Scientist: The target is thioredoxin from the Terrabacteria group: MEKEISSYEEFKEEIKEGTVLVDFYAIWCGPCQMLSPIIEEIANEHPEIKVLRVNTDKVQEAAAAYNIYSIPTLLYFKDGNLVDQSVGYRPKNSILAFLKIK

The starting nanobody, numbered sequentially along the chain, is: QVQLQESGGGLVQPGGSLRLSCAASGSISNIYEMGWYRQAPGKQREQVATISSGGSTDYADSVKGRFTISRDNAKNTVYLQMNSLKPEDTAVYYCNARLYASPYANVASWGQGTQVTVSS

A model of the two together, with the target as the first chain:
Amino acid sequence: MEKEISSYEEFKEEIKEGTVLVDFYAIWCGPCQMLSPIIEEIANEHPEIKVLRVNTDKVQEAAAAYNIYSIPTLLYFKDGNLVDQSVGYRPKNSILAFLKIK
Amino acid sequence: QVQLQESGGGLVQPGGSLRLSCAASGSISNIYEMGWYRQAPGKQREQVATISSGGSTDYADSVKGRFTISRDNAKNTVYLQMNSLKPEDTAVYYCNARLYASPYANVASWGQGTQVTVSS
């Protein structure tokens, strides 16, 4: 289930536990628009993964905290620890590999 | 890299006017749209106005008819003319540039902000 983050405080709380995928995006960003339906598919197929969406225009503090300069950017957390980062659009199979899903 | 420098903020009475400027410098060839956002204390940053490299403009409903965005291509500068200012326009105003980075990614660049205060 995807969740739209509305504040940096909410972001910090949501990444503390479990397996978390974060999609940093902006509404005007073409590659972000291409990625969005793929992230939604993954969220539906893998309910064990908490999927967060962060609009970088609105929640700038979260983007700054993780040095997000290019969008889209995916961050992958396990129990509050950043495991890996992926910059730019990539197809579904590549994202599944990034998440270590066979 | 792109650097954005805002100017023109200040204190003004309700009904007054201000003109904000944002000069872009550095690696500016990939900028395809520039604009203004604002953020009041305790609120999210919101888009105010944008202007594309082709001259197309867009405005938030709250500022239509009062604010005008324009650009001077020779100076790589965008302007926000703010008329009929209201207390609710009080915010830090940020210049923004949207850049093509690759077919797979875009970049946003931001200025440091300029304070606009509308108060009697």

All structures and binding effects here are inferred by computation rather than measured.

What happens when the binder's Tyr104, in CDR3, is mutated to Asn?

Colleague: The variant is predicted to bind far worse. Tyr104 lies against the target's Tyr89, and their backbones share a hydrogen bond. With Asn, the binder cannot be placed reliably. Asn has the same backbone groups, so the missing aromatic ring is the likely cause.

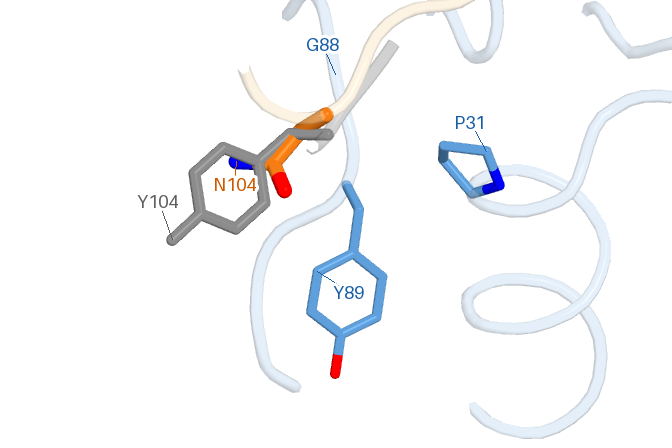
Tyr104 to Asn, overlaid on the parent pose, with the old side chain gray, the new one orange, and target Pro31, Gly88 and Tyr89 blue. The close-ups each come from a single predicted structure, whose polar contacts are dashed; some don't hold up in repeat predictions, and the text doesn't count them.

Scientist: What about Arg98 to Ser, also in CDR3?

Colleague: That is expected to hurt badly. Arg98 rests against the target's Trp28, and the Ser variant has no dependable binding mode. Ser is probably too short to cover the indole ring.

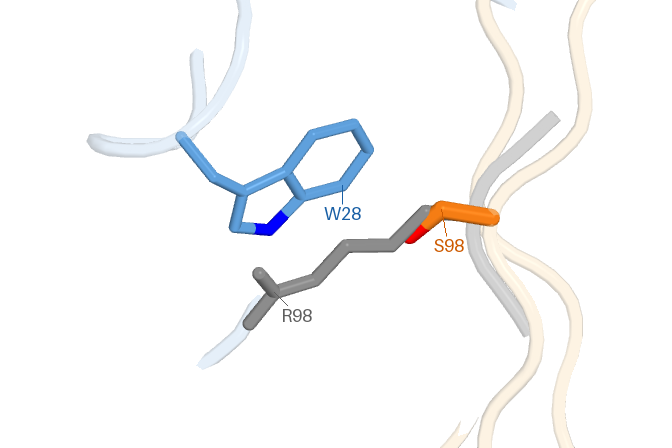
Arg98 to Ser, overlaid on the parent pose beside target Trp28.

Scientist: And Tyr104 to Trp?

Colleague: The modelled interface improves, and this becomes the parent sequence. Trp keeps both the backbone hydrogen bond and the packing with the target's Tyr89. Its larger ring may cover that surface more fully.

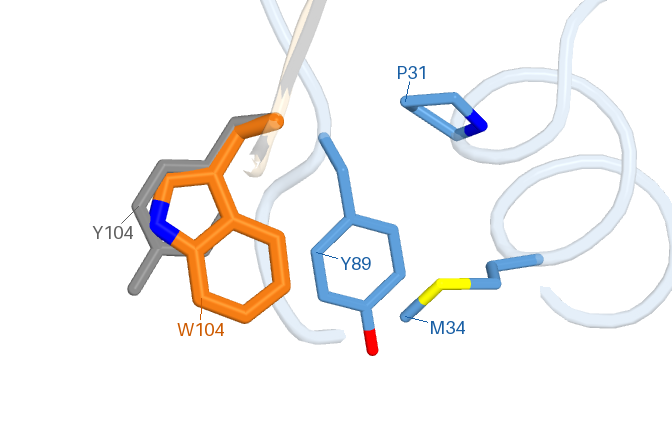
Tyr104 to Trp, with target Pro31, Met34 and Tyr89.

Scientist: On that parent, how does Arg98 to Lys fare?

Colleague: It is predicted to bind worse. Lys still reaches the target's Trp28, but the binder's Tyr32 loses contact with that ring. Target Asp57 also loses its hydrogen bond from binder Tyr37 and its contact with binder Trp110. Positive charge seems insufficient, and Arg's flat guanidinium group may help seat the surrounding residues.

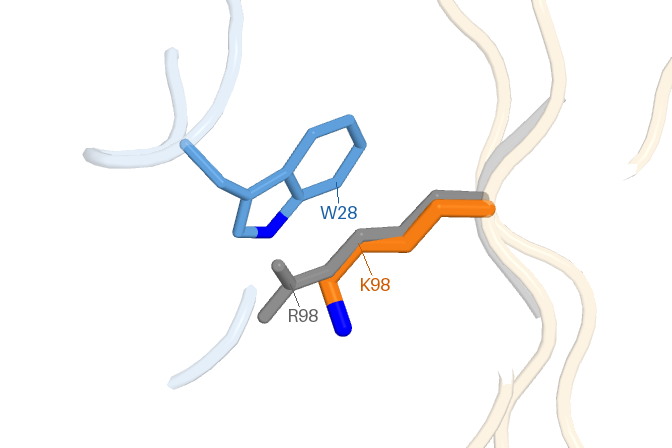
Arg98 to Lys, with target Trp28.

Scientist: Suppose Tyr32 to Asp in CDR1 is combined with Ala105 to Leu and Val107 to Pro in CDR3?

Colleague: The combination is predicted to be strongly deleterious. In the parent, Tyr32 meets target Trp28, Val107 meets target Ser70, and Ala105 only grazes the target around Ile71 and Pro72. The variant has no reliable placement. A lost ring, added bulk or a backbone constrained by Pro could each be responsible.

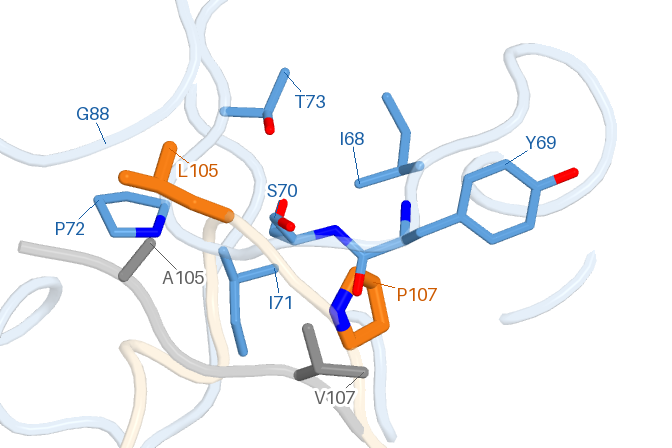
Ala105 to Leu and Val107 to Pro, overlaid on the parent pose near target Ser70, Ile71 and Pro72.

Scientist: What does Val107 to His do alone?

Colleague: The modelled interface deteriorates sharply. Val sits against the target's Ser70, whereas His contacts the neighbouring Tyr69 and hydrogen bonds to its backbone. A compact fit at Ser70 appears to matter more than the new bond.

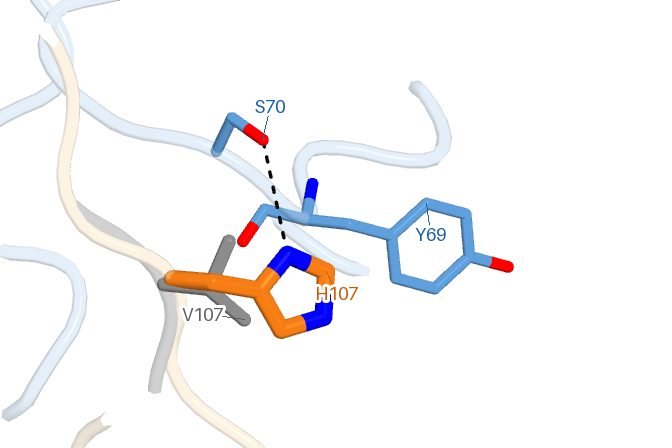
Val107 to His, with target Tyr69 and Ser70.

Scientist: How about Tyr32 to Phe?

Colleague: It is predicted to be about neutral, so the parent keeps Tyr. Either ring lies against the target's Trp28, which suggests that the hydroxyl contributes little.

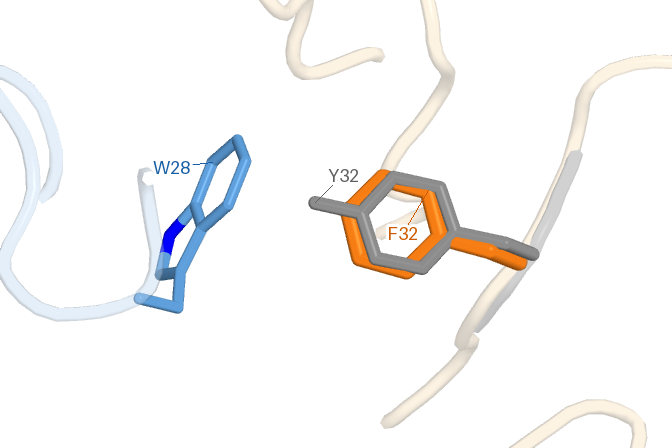
Tyr32 to Phe, with target Trp28.

Scientist: And Asn106 to Met, in CDR3?

Colleague: That is expected to hurt. Like Asn, Met touches the target's Trp28, Cys29 and Pro31 and forms a backbone hydrogen bond with its Ile71. The differences lie elsewhere: binder Tyr100 gains contact with target Pro31, but binder Tyr32 leaves target Trp28, and binder Tyr37 loses its packing and hydrogen bond with target Asp57. Accommodating Met may shift the binder at their expense.

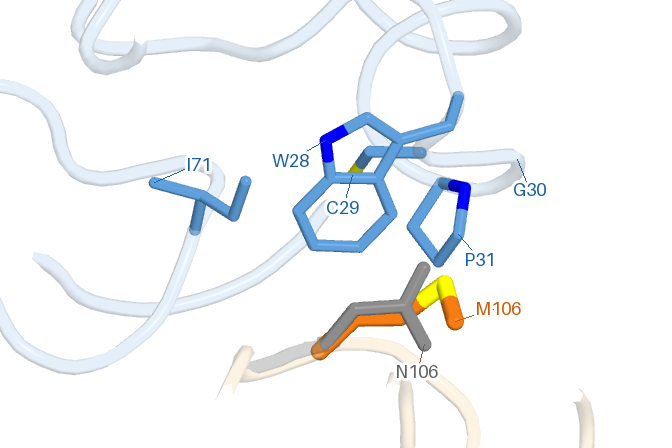
Asn106 to Met, with target Trp28, Cys29, Pro31 and Ile71.

Scientist: What comes of Ala108 to Met, further along CDR3?

Colleague: It is predicted to bind better and is carried forward. Ala contacts only the target's Trp28. Met also reaches target Thr56, Ile68, Tyr69 and Ile71, and its backbone hydrogen bonds to that of Tyr69. The flexible side chain seems to fill a largely hydrophobic recess.

In the binder's framework, Gln39 gains a hydrogen bond to target Glu61, and Arg45 gains packing and a backbone hydrogen bond with target Lys58, although Trp110 leaves target Asp57.

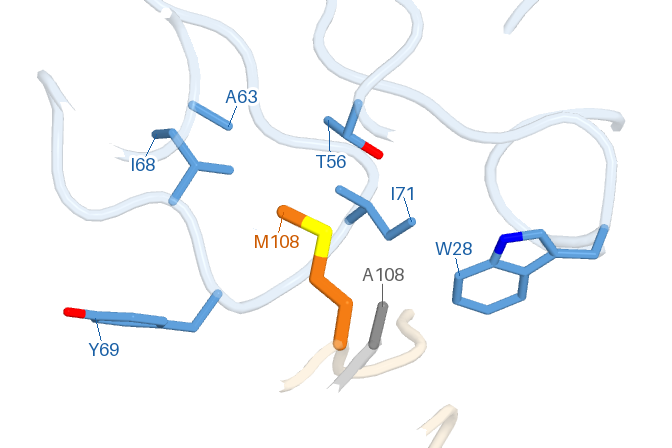
Ala108 to Met, with target Trp28, Thr56, Ile68, Tyr69 and Ile71.

Scientist: With Trp104 and Met108 in place, what about Tyr32 to Gln, plus Ser102 to Lys and Asn106 to His in CDR3?

Colleague: The modelled interface deteriorates. His keeps Asn's contacts with target Trp28, Cys29 and Ile71 and adds Pro31, which Asn no longer holds in this parent. But Gln32 gives up the contact with target Trp28, and Lys102 finds no stable partner where Ser brushed target Pro31. Binder Trp104 and Val107 also lose their packing against target Tyr89 and Ser70, while binder Gln44 gains some against target Ser6. No single mutation can be blamed.

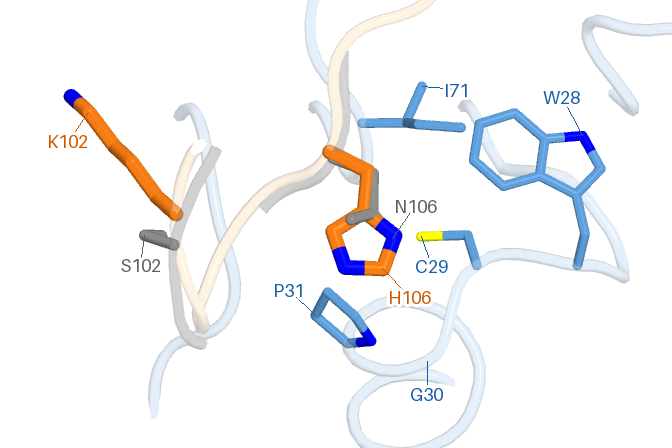
Asn106 to His and Ser102 to Lys, with target Trp28, Cys29, Pro31 and Ile71.

Scientist: And Tyr32 to Phe with Arg98 to Lys and Val107 to Ala?

Colleague: This variant is predicted to bind much worse. Phe32 and Lys98 leave target Trp28, Phe for the target's Tyr8, Glu61 and Ala64, and Lys for its Ala65. Ala107 merely skims target Asn67 instead of meeting Ser70, and framework contacts with target Asp57 and Lys58 are lost. Lys98 was already unfavorable alone, and shrinking Val107 may compound that.

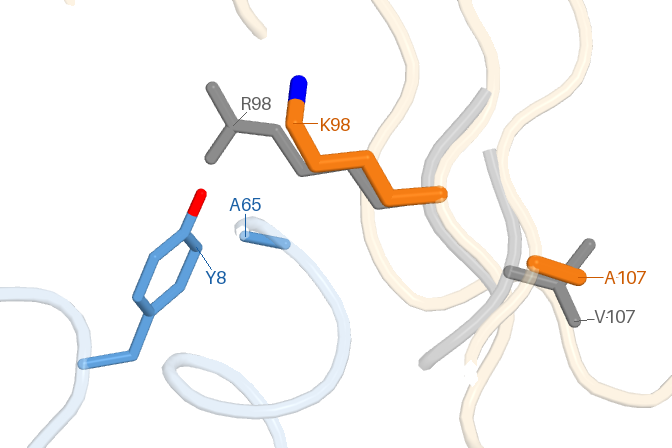
Val107 to Ala and Arg98 to Lys, with the parent overlaid on the variant's pose near target Tyr8 and Ala65.

Scientist: What of Arg98 to Gly, Trp104 to Lys and Val107 to Leu?

Colleague: Together they are expected to hurt severely. In the parent, Arg98 meets target Trp28, Trp104 lies against target Met34 and Tyr89, and Val107 meets target Ser70. No trustworthy arrangement emerges for the variant, plausibly because it removes both the guanidinium group and the aromatic ring.

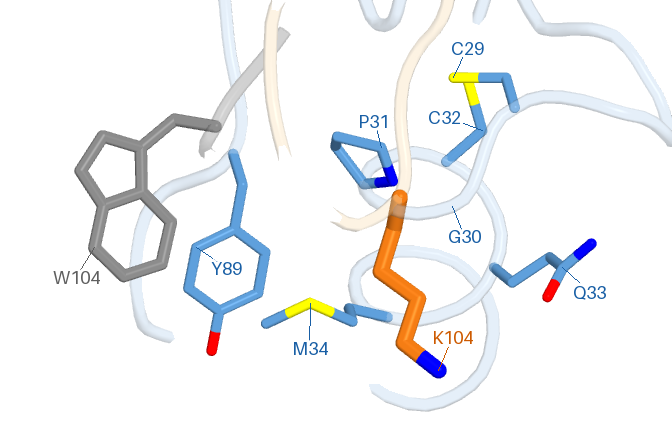
Trp104 to Lys, overlaid on the parent pose near target Pro31, Met34 and Tyr89.

Scientist: How does Arg98 to Glu fare?

Colleague: It is predicted to be highly deleterious. Arg's contact with target Trp28 gives way to a complex too uncertain to interpret. Glu is shorter, and its negative charge may suit neither the indole face nor the target's nearby Asp57.

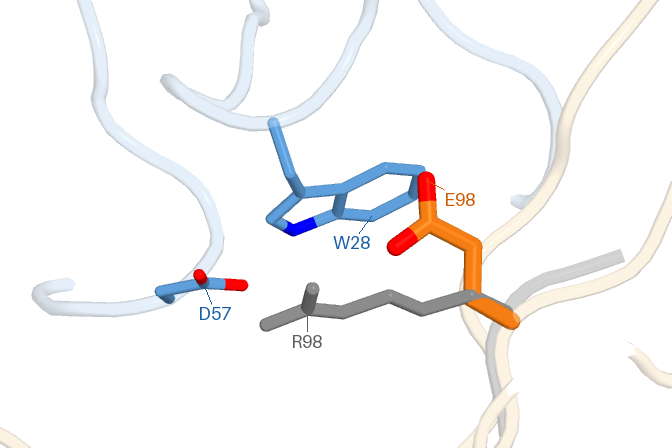
Arg98 to Glu, overlaid on the parent pose near target Trp28 and Asp57.

Scientist: What about Tyr32 to Val, Arg98 to Leu and Asn106 to Asp?

Colleague: The modelled interface deteriorates greatly, and the binder sits differently. All the original residues touch target Trp28, and none of their replacements does. Val32 has no lasting partner, while Leu98 and Asp106 meet target Pro31. The backbone at binder position 106 now pairs with target Tyr89 instead of Ile71. The group around Trp28 may therefore help set the binder's orientation.

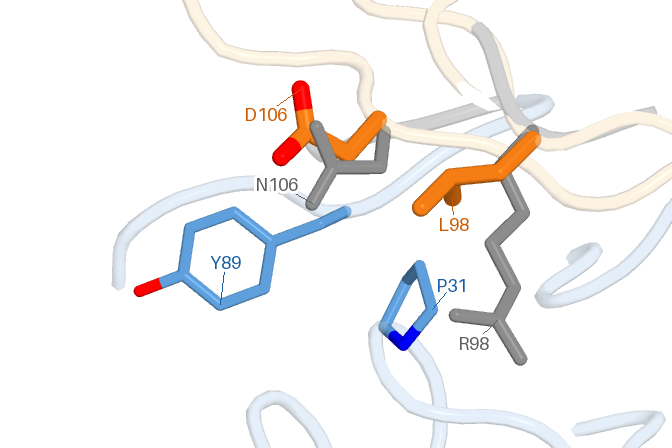
Asn106 to Asp and Arg98 to Leu, with the parent overlaid on the variant's pose near target Pro31 and Tyr89.

Scientist: And Ser102 to Phe, Pro103 to Ile and Val107 to Ile, all in CDR3?

Colleague: Predicted binding is far worse. Ser102 and Pro103 only brush target Pro31, Val107 rests on target Ser70, and the variant cannot be positioned with confidence. These contacts do not settle the cause, though losing Pro could loosen the loop and the larger residues could crowd it.

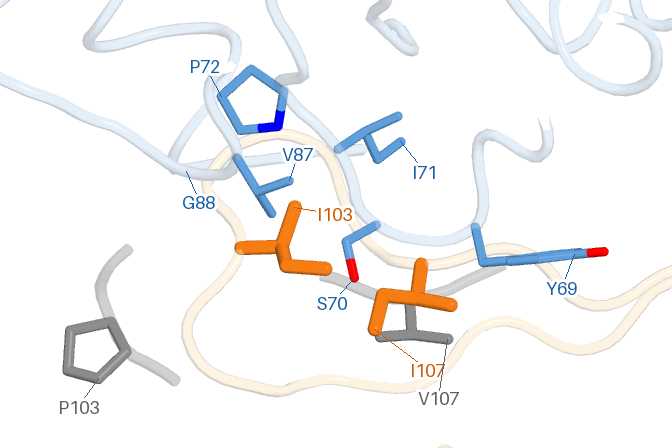
Val107 to Ile and Pro103 to Ile, overlaid on the parent pose near target Ser70, Pro72 and Gly88.

Scientist: What does Met108 to Trp do?

Colleague: It is expected to hurt a great deal. Met fits among the target's Trp28, Thr56, Ile68, Tyr69 and Ile71, while Trp yields no convincing complex. The recess probably accepts a slender, flexible chain but not a broad, rigid ring.

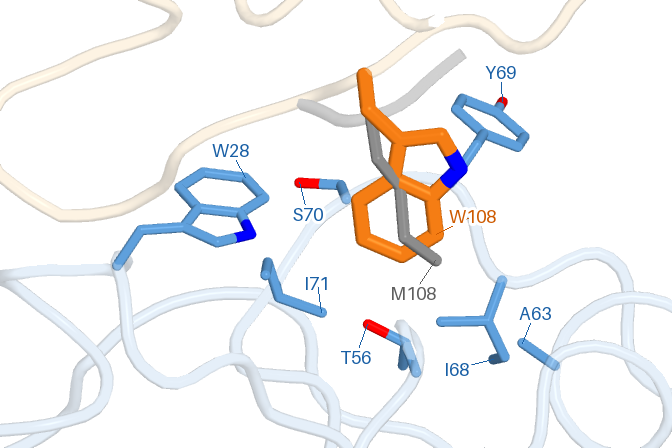
Met108 to Trp, overlaid on the parent pose near target Trp28, Thr56, Ile68, Tyr69 and Ile71.

Scientist: And Val107 to Arg?

Colleague: That is predicted to be strongly deleterious. Like His, Arg contacts target Tyr69 instead of Ser70. The binder's Tyr37 and Gln39 lose their hydrogen bonds to target Asp57 and Glu61, and its Gln44 loses contact with target Lys58. A large residue here may push the binder out of position.

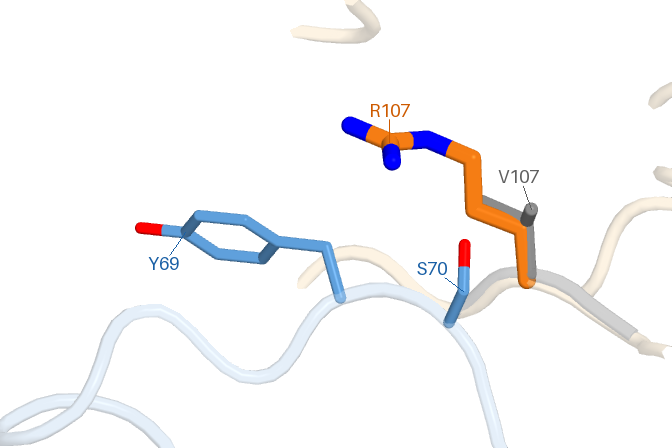
Val107 to Arg, with target Tyr69 and Ser70.

Scientist: What about Tyr32 to Phe, Trp104 to Tyr and Asn106 to Arg?

Colleague: The set is predicted to be beneficial and gives the new parent sequence. Phe32 stays against target Trp28. Tyr104 keeps the packing and backbone hydrogen bond with target Tyr89 but gives up target Met34. Arg106 retains Asn's contacts with target Trp28 and Cys29 and the backbone bond with Ile71, and adds Pro31. Binder Met108 loses contact with target Trp28 and Ile71.

Earlier, Phe32 was neutral and Tyr104 was less favorable than Trp, which makes Arg106 a plausible contributor. No variant isolates it, however, so the gain belongs to the combination.

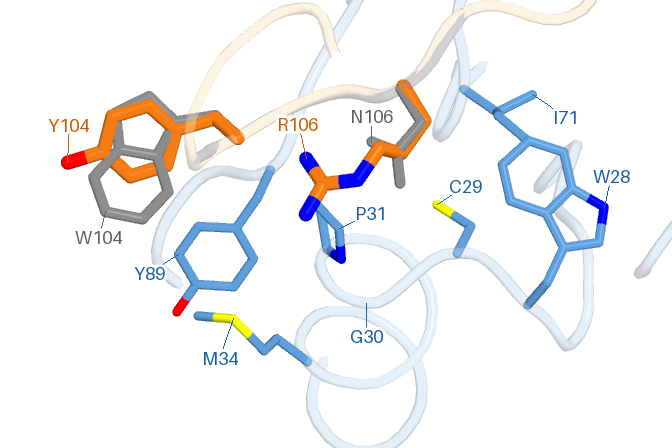
Asn106 to Arg and Trp104 to Tyr, with target Trp28, Cys29, Pro31, Met34, Ile71 and Tyr89.

Scientist: Which design is best overall?

Colleague: That one, which is predicted to bind far better than the start and has a confidently modelled interface. It carries Tyr32 to Phe, Asn106 to Arg and Ala108 to Met, with position 104 back at Tyr.

Its sequence is: QVQLQESGGGLVQPGGSLRLSCAASGSISNIFEMGWYRQAPGKQREQVATISSGGSTDYADSVKGRFTISRDNAKNTVYLQMNSLKPEDTAVYYCNARLYASPYARVMSWGQGTQVTVSS

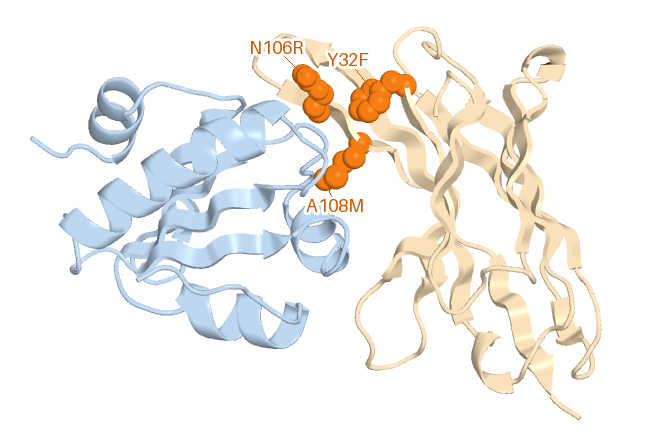
The final complex, with the target pale blue, the binder pale orange, and side chains that differ from the start as orange spheres.

Scientist: So what does this target want from a binder?

Colleague: The predictions favor surrounding the target's Trp28 with Tyr or Phe at binder position 32, Arg at 98, and a residue at 106 whose backbone pairs with target Ile71. Asn serves at 106, as does Arg in the best combination, while Met is less favorable.

They also favor an aromatic ring at 104 against target Tyr89, compact Val at 107 against target Ser70, and flexible Met at 108 reaching target Thr56, Ile68 and Tyr69. The framework's Tyr37, Gln39, Gln44, Arg45 and Trp110 meet the target between Asp57 and Glu61, though no variant tests alternatives there.

The predictions argue against replacing Arg98, even with Lys, removing the ring at 104, putting His or Arg at 107, or enlarging 108 to Trp. Keeping or adding a local contact is not enough if the rest of the modelled interface loosens.